Researcher: The target is a bacterial putative pre-16S rRNA nuclease: MGRIAAIDYGLKRIGLAVSDASRRLALPVGMVPGGKKAIQNIQSALPLKEIGLIVIGLPLEMSGKKGAMASMVEEFAHLLEEALHIPVQLLDERLSTKLAHVKLKELHLNRKAREKKLDMIAATLLLQTYLDQRSSQST

The starting nanobody, numbered sequentially along its chain, is: QLQLVESGGGLVQAGGSLRLSCTASGSAGLMGWFRQGPGKEREFVAVIIVQSGYTWYVDSVKGRFTISRDNAKNTLYLQMNSLKSEDTAVYYCAAIRFEGGWKVYWGKGTRVTVSS

Co-folded model of the target and the binder:
């Protein structure tokens, strides 16, 4: 089965979290640079031999339609799955890390703190919410 | 609606200590302490990811402040040691909760005044 990793995808920065082995607790991992080397950076930062599933929130526009970021996330998810040979699951917009970032901005975190930690926190919140929903459904 | 109620603020001399409490009416994924000093914008002080216990502090309070949580009582704490005049502010408890979407909740604040 393995652990579950969550990715907060961004063009410049990527936030990472991973579950414990029992898939009950989301643990922050960190942040890596995005861009052309994003997949390599993820490979270096995640315990990939222990990971059996990757989850990424799919951001939708307020209309419910896919915007440019949603298309980028879909393309990234496809490339990531091909590169890592780990299933990648896109989650609905309610779990989107974009929406988590908006709410984290409402907490007035200063810009430096946001740049260093926010992506990781968003990924961790996404993952914990996903794990909690799986647990309630499986019982 | 998640309700957050802060307590523990007051007047204290520089170098002293205070412990703030925030009682929540329910659970949240992330909780934290934020402050607004005179004439300043609100800034974060410390946050905790409730399930994992991971904590994160603004640099100016590292080693002096400790965020913690009593999950059984839904209560968040901020232990503030070695207080400085620049710590004078209204301190707010906040939470992020997933309720079919992400929602942010704020307390009304508790005032901390550090005299020299």
């Amino acid at each position: 089965m393995g652990r579950i990793a969550a990715i907060d995808y961004g063009l410049k920065r990527i936030g990472l979290a991973v579950s414990d082995a029992s898939r009950r607790l989301a643990l922050p991992v960190g942040m890596v640079p995005g861009g052309k080397k994003a997949i390599q950076n993820i490979q270096s930062a995640l315990p990939l031999k222990e990971i059996g599933l990757i989850v990424i929130g799919l951001p939708l526009e307020m209309s419910g339609k896919k915007g440019a970021m949603a298309s980028m996330v879909e393309e990234f998810a496809h490339l990531l799955e091909e590169a890592l040979h780990i299933p990648v699951q896109l989650l609905d917009e309610r779990l989107s890390t974009k929406l988590a970032h908006v709410k984290l901005k409402e907490l007035h975190l200063n810009r430096k703190a946001r740049e260093k930690k926010l992506d990781m926190i968003a990924a961790t919140l996404l993952l914990q919410t996903y794990l909690d929903q799986r647990s309630s459904q499986s019982t | 609606q998640l309700q957050l109620v802060e307590s523990g603020g007051g007047l204290v001399q520089a170098g002293g200590s205070l412990r703030l409490s925030c009682t929540a009416s329910g659970s949240a994924g992330l909780m934290g302490w934020f402050r607004q000093g005179p004439g300043k914008e609100r800034e974060f002080v410390a946050v905790i990811i409730v399930q994992s216990g991971y904590t994160w502090y603004v640099d100016s309070v590292k080693g002096r402040f400790t965020i913690s949580r009593d999950n059984a009582k839904n209560t968040l704490y901020l232990q503030m040691n070695s207080l400085k005049s620049e710590d004078t502010a209204v301190y707010y408890c906040a939470a992020i909760r997933f309720e079919g979407g992400w929602k942010v909740y704020w307390g009304k604040g508790t005032r901390v005044t550090v005299s020299s």

Modeller: All structures and binding effects here are computed predictions, presumably reasonable guesses, but not measurements.

Researcher: The first variant has asparagine in place of the nanobody's Tyr54, which touches target Pro28, and tyrosine in place of Phe98, which meets target Arg94, Leu95 and Thr129. I'm worried this might wreck binding. Should I be?

Modeller: Yes, binding is predicted to worsen. No reliable binding arrangement emerges, so the new contacts are unknown. Losing the ring at 54 or burying a hydroxyl at 98 could be responsible. The starting design remains the parent sequence, which changes only when a variant improves on it.

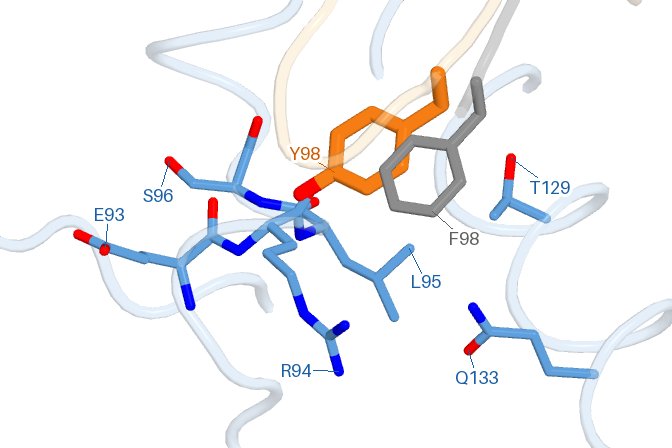
Tyrosine (orange) in place of Phe98 (gray), overlaid on the parent's pose, with target residues including Arg94, Leu95 and Thr129 in blue. Dashes in these pictures mark polar contacts in a single prediction; the discussion ignores those that don't recur across predictions.

Researcher: Binder Ile49 touches target Thr124, and binder Ser52 touches target Leu25. With threonine in place of Ile49 and tryptophan in place of Ser52, is the variant expected to keep, gain or lose binding?

Modeller: It is expected to lose binding, and its placement becomes uncertain. Threonine offers less nonpolar surface and tryptophan may crowd a small space, but the effects cannot be separated.

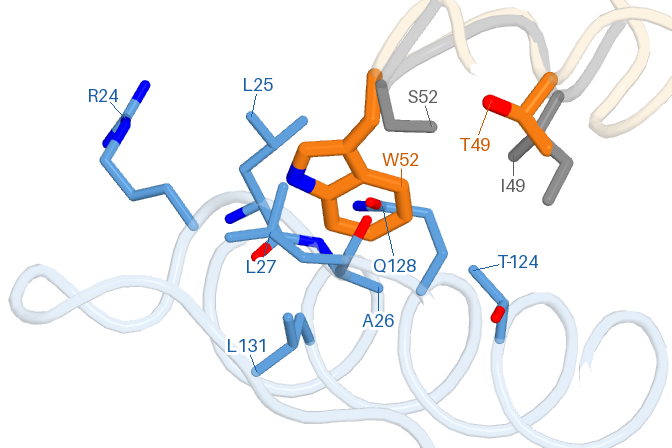
Threonine in place of Ile49 and tryptophan in place of Ser52, overlaid on the parent's pose near target Leu25, Ala26 and Thr124.

Researcher: If we put tyrosine in place of Gln51, which lies against target Gln128, would binding suffer?

Modeller: Yes, predicted binding suffers. The complex is too uncertain to read contacts from, though a rigid ring may fit this polar spot less easily than flexible glutamine.

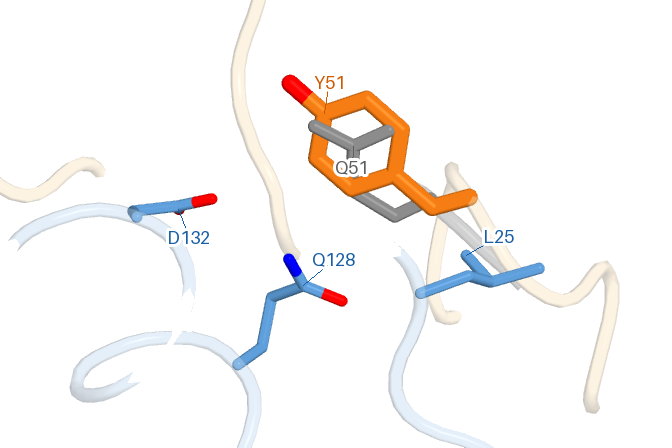
Tyrosine in place of Gln51, with target Leu25, Gln128 and Asp132.

Researcher: Take tryptophan in place of Tyr54, beside target Pro28, with tyrosine in place of Trp102, which contacts target Leu99, Ala100, Lys103 and Leu125. Should I worry about binding?

Modeller: Yes, it is predicted to weaken, with no dependable fit. Tyrosine may cover Trp102's largely nonpolar patch less fully, or the larger ring at 54 may be awkward.

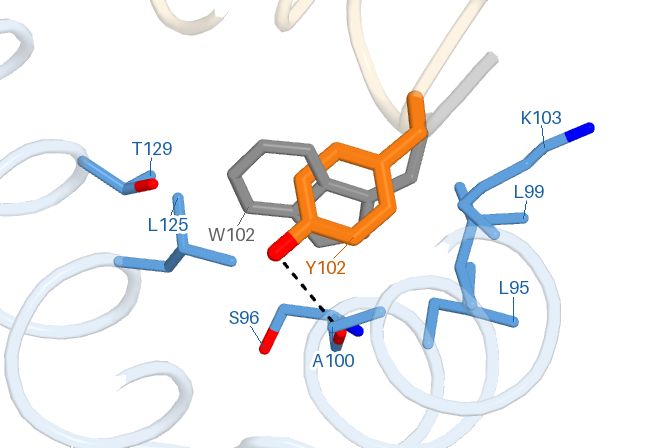
Tyrosine in place of Trp102, with target Leu99, Ala100, Lys103 and Leu125.

Researcher: On that same helical patch, is phenylalanine in place of Trp102, by itself, expected to keep, gain or lose binding?

Modeller: The prediction is a loss, and the nanobody has no clear position. Phenylalanine is still aromatic and hydrophobic, which suggests that tryptophan's greater size or its ring NH matters.

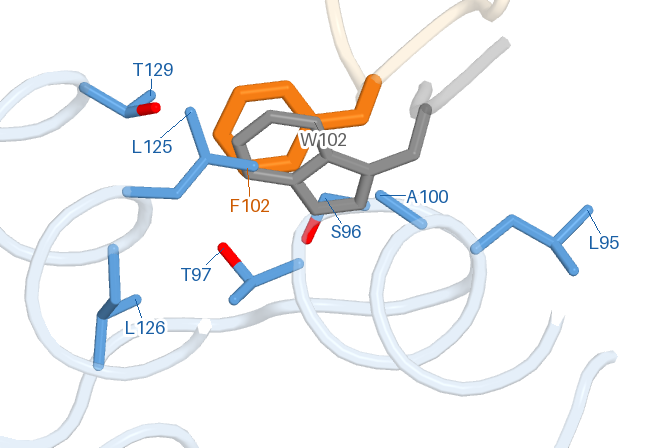
Phenylalanine in place of Trp102, with target Leu95, Ala100, Leu125 and Thr129.

Researcher: Would binding suffer with serine in place of Tyr54, the residue resting on target Pro28?

Modeller: Yes, modelled binding suffers, and the new contacts are unresolved. Serine keeps a hydroxyl but lacks the reach and the flat ring, which probably suits the proline's nonpolar face.

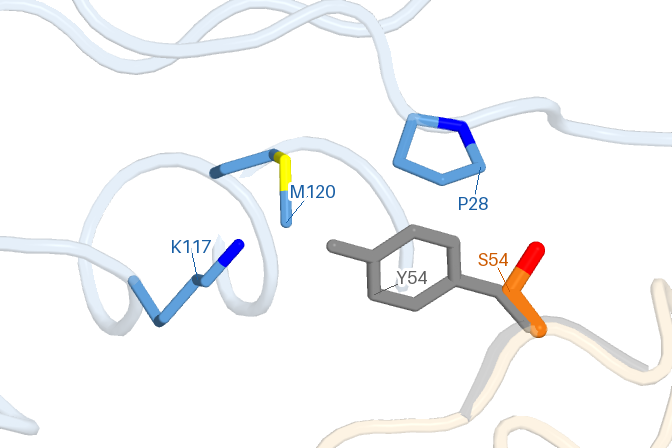
Serine in place of Tyr54, overlaid on the parent's pose near target Pro28, Lys117 and Met120.

Researcher: The nanobody's Lys103 only grazes a target residue that is also Lys103. Should I fear for binding with aspartate in place of the nanobody's Lys103?

Modeller: Yes, binding is predicted to worsen, leaving no trustworthy arrangement. An acid near a target lysine sounds favorable, and the faint original contact does not explain the loss.

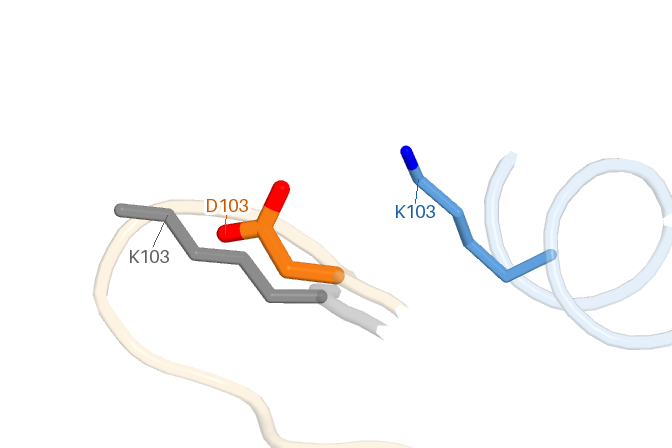
Aspartate in place of binder Lys103, with the target's Lys103.

Researcher: I would like to know how binding is expected to fare with arginine in place of Tyr54, again at the contact with target Pro28.

Modeller: It is expected to fall. The geometry is uncertain, but arginine gives up the aromatic ring and could bring positive charge close to target Lys117.

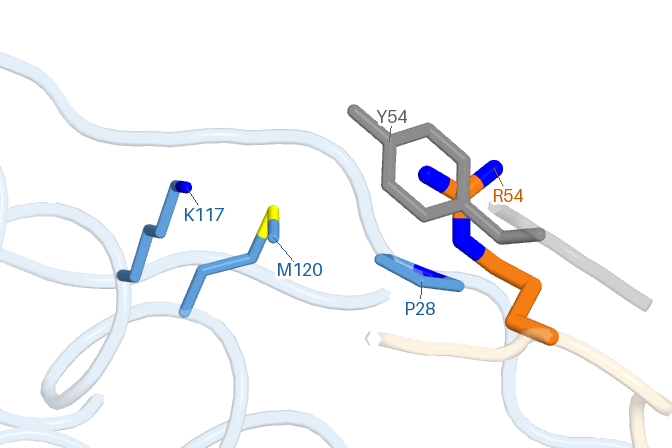
Arginine in place of Tyr54, with target Pro28, Lys117 and Met120.

Researcher: Suppose we put glutamate in place of Ile49, against target Thr124, and threonine in place of Phe98, against target Arg94, Leu95 and Thr129. Would binding suffer?

Modeller: Yes, it is computed to suffer, with no convincing bound position. Both mutations remove hydrophobic side chains. Burying a charge at 49 or leaving a gap at 98 could each be costly.

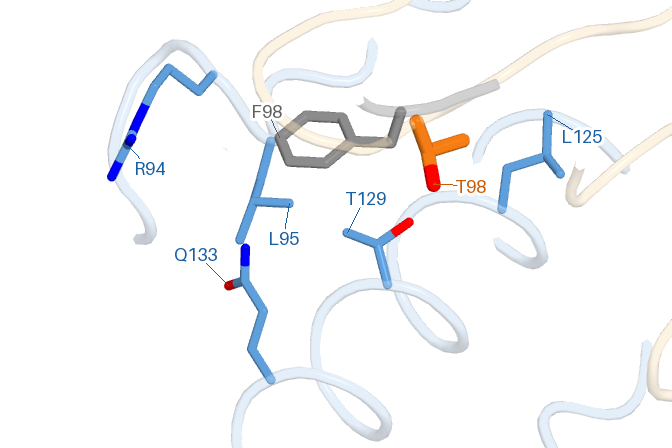
Threonine in place of Phe98, overlaid on the parent's pose near target Arg94, Leu95 and Thr129.

Researcher: I'm worried that tryptophan in place of Phe98 might spoil binding at that same patch of target Arg94, Leu95 and Thr129. Should I be?

Modeller: No, binding is predicted to improve greatly. Trp98 keeps those contacts and reaches target Gln133, so the broader ring probably fills the site better. Elsewhere, binder Trp102 gains target Leu95, and binder Ile96 trades target Leu104 for Leu125. Binder Lys62 comes close to target Lys117, a possible repulsion that seems outweighed. This variant becomes the parent sequence.

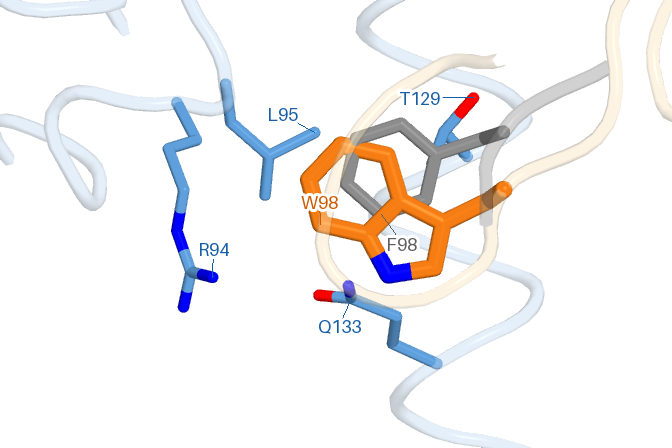
Tryptophan in place of Phe98, with target Arg94, Leu95, Thr129 and Gln133.

Researcher: In this parent, Ser52 hydrogen-bonds to the backbone of target Ala26. Is threonine in place of Ser52 expected to keep, gain or lose binding?

Modeller: It is expected to lose a great deal, and the nanobody can no longer be placed reliably. Threonine retains the hydroxyl, so its extra methyl may crowd the target backbone or turn that hydroxyl away.

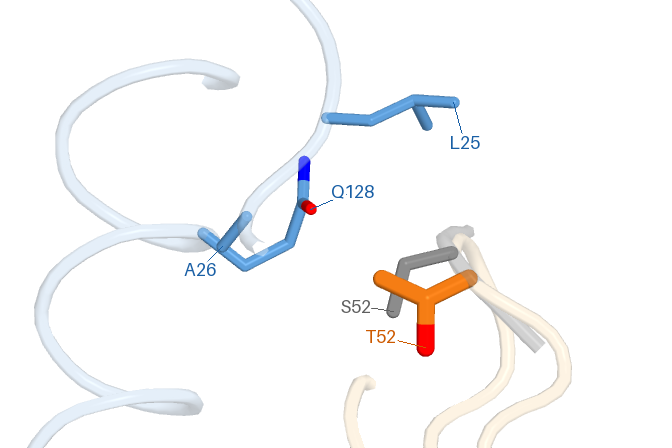
Threonine in place of Ser52, with target Leu25, Ala26 and Gln128.

Researcher: Binder Tyr54 now touches target Leu27 and Pro28. Binder Trp102 sits among target Leu95, Leu99, Ala100, Leu125 and Leu126, and hydrogen-bonds to Thr129. With valine in place of Tyr54 and phenylalanine in place of Trp102, would binding suffer?

Modeller: Yes, predicted binding suffers badly, with no credible interface. Phenylalanine cannot make that hydrogen bond and is unfavorable alone in the starting design, but losing the ring at 54 may contribute too.

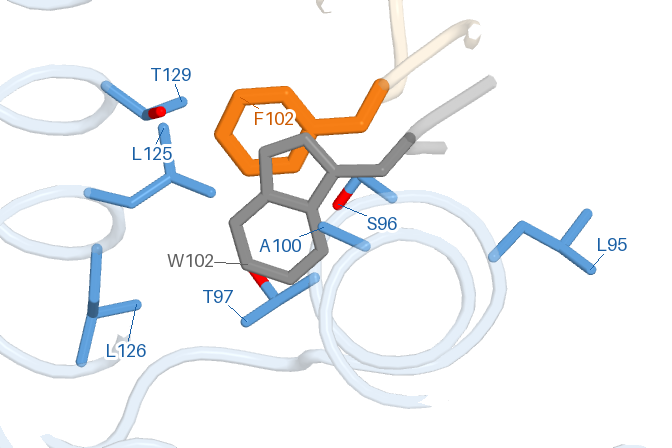
Phenylalanine in place of Trp102, with target Leu95, Leu125, Leu126 and Thr129.

Researcher: Next is arginine in place of Ser52, the partner of target Ala26, with proline in place of Gly100, whose backbone hydrogen-bonds to target Arg94. Should I be concerned?

Modeller: Yes, binding is predicted to worsen sharply, and the contacts cannot be assigned. Arginine may be too large for position 52, while proline could force the loop around 100 out of shape. Either might be enough.

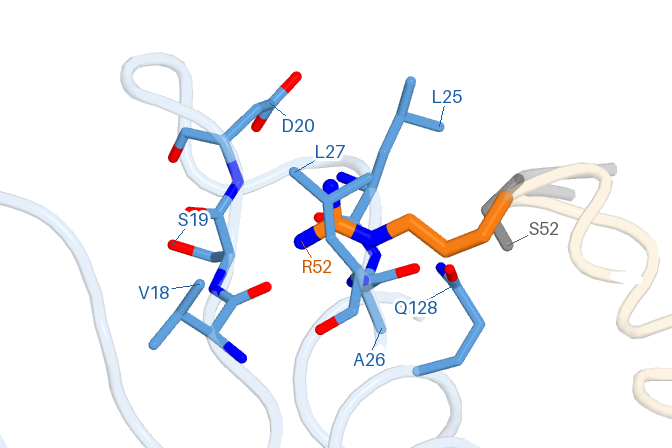
Arginine in place of Ser52, overlaid on the parent's pose near target Leu25, Ala26 and Leu27.

Researcher: Binder Ala94 only brushes target Leu107. Would you expect glycine in place of Ala94 to keep, gain or lose binding?

Modeller: I would expect a gain. Gly94 still hardly meets target Leu107, but binder Ile96 regains target Leu104. Removing the methyl may let nearby side chains settle against that helix, an indirect effect. Gly94 joins Trp98 in the parent sequence.

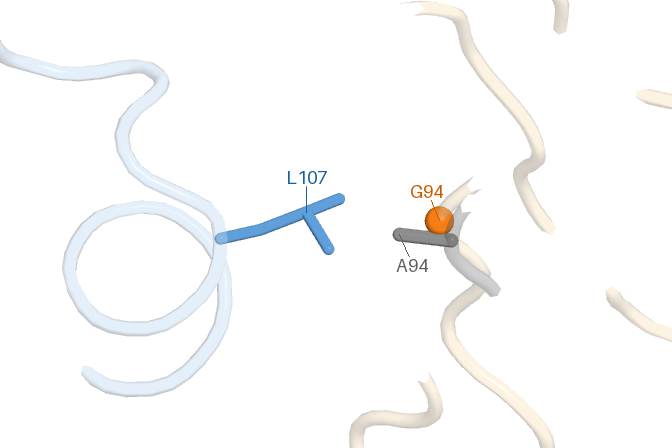
Glycine in place of Ala94, with target Leu107.

Researcher: If we put serine in place of Gly29, which has only marginal contact with target Leu125, would binding suffer?

Modeller: No, it is predicted to hold about steady. Ser29 skims target Leu125 and Thr129, apparently too lightly to matter. The parent sequence keeps glycine.

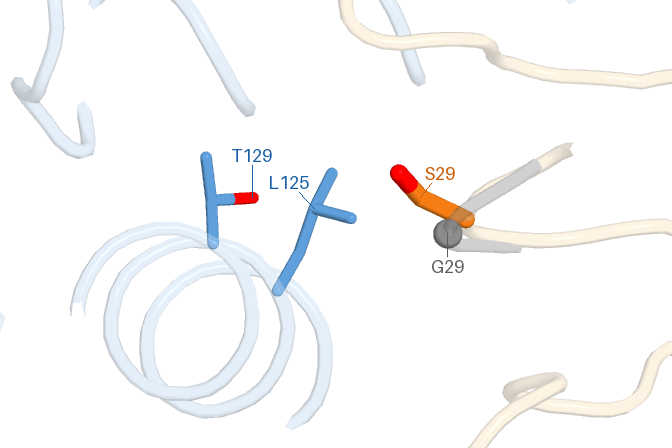
Serine in place of Gly29, with target Leu125 and Thr129.

Researcher: Now pair serine in place of Gly29, at the edge of target Leu125, with isoleucine in place of Val47, which rests against target Leu109. Might that wreck binding?

Modeller: No, predicted binding improves. Ser29 stays peripheral, and Ile47 only lightly meets target Leu109 and Ile121. Binder Leu30 gains target Leu125, while binder Tyr54 gains target Met120 and a hydrogen bond to Lys117. In exchange, binder Ser52 loses its bond to target Ala26, and binder Trp56 loses target Pro28 and Met120.

Since Ser29 alone changes little, the benefit probably comes from Ile47 or the combination, perhaps through a small shift in how the nanobody sits. Both mutations enter the parent sequence.

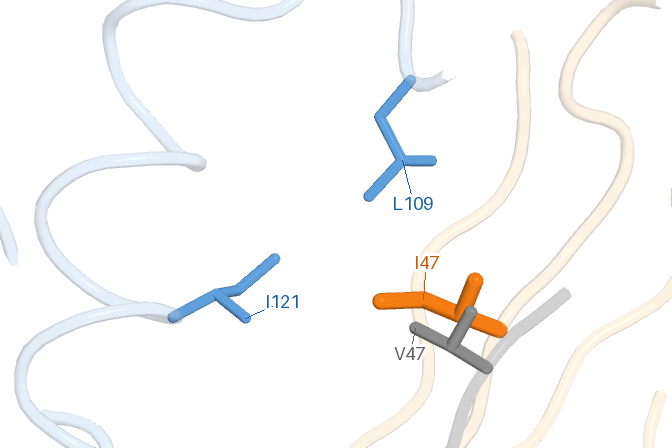
Isoleucine in place of Val47, with target Leu109 and Ile121.

Researcher: Binder Leu30 touches target Leu125. Binder Trp102 contacts target Leu95, Leu99, Ala100, Lys103, Leu125 and Leu126, and hydrogen-bonds to Thr129. Is a variant with phenylalanine in place of Leu30 and alanine in place of Trp102 expected to keep, gain or lose binding?

Modeller: It is expected to lose heavily, with no well-defined complex, so the parent sequence stands. Alanine would leave the tryptophan's site mostly empty, consistent with the other losses at 102, though crowding from Phe30 cannot be excluded.

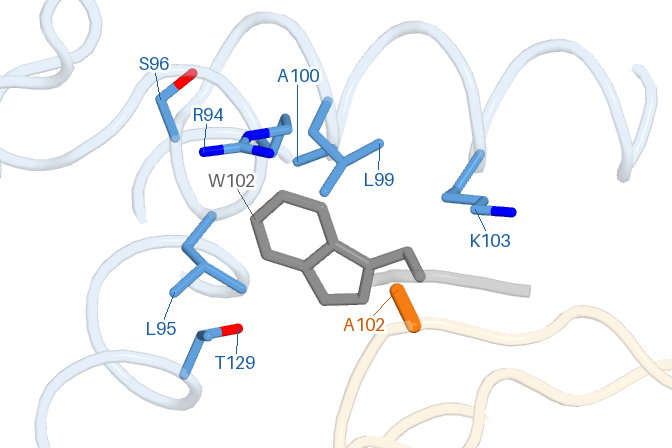
Alanine in place of Trp102, with target Leu95, Leu99, Ala100 and Thr129.

Researcher: Which design is best overall?

Modeller: The one carrying Ser29, Ile47, Gly94 and Trp98, which has a confidently modelled interface and is predicted to bind far better than the start: QLQLVESGGGLVQAGGSLRLSCTASGSASLMGWFRQGPGKEREFVAIIIVQSGYTWYVDSVKGRFTISRDNAKNTLYLQMNSLKSEDTAVYYCGAIRWEGGWKVYWGKGTRVTVSS

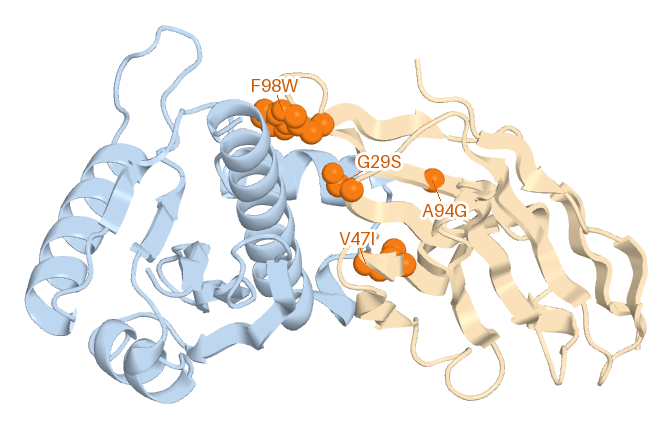
The whole final complex, with the target pale blue, the nanobody pale orange and side chains that differ from the start as orange spheres.

Researcher: What does this target want from a binder?

Modeller: The predictions favor large aromatic side chains against its leucine-rich surface. Tryptophan at binder position 98, beside target Arg94, Leu95 and Thr129, gives the largest predicted gain. Tryptophan at 102 combines broad nonpolar contact with a hydrogen bond to target Thr129. Tyrosine suits 54, where it meets target Pro28 and Met120 and hydrogen-bonds to Lys117.

Binder Phe34, Phe44, Ile96, Val104 and Trp106 cover the region around target Leu107 and Leu109, and binder Trp56 lies along the helix bearing target Lys117 and Ile121, although no variant tests these positions. Nearby, the predictions favor glycine at 94 and isoleucine at 47, the latter seen only alongside Ser29.

They also favor keeping the binder's small Ser52, even without its hydrogen bond, along with Gln51 and Lys103. The case for its Leu30, Ile49 and Gly100 is weaker, resting on paired mutations. The changes to avoid, on these predictions, are shrinking Trp102, replacing Tyr54 and adding bulk at 52.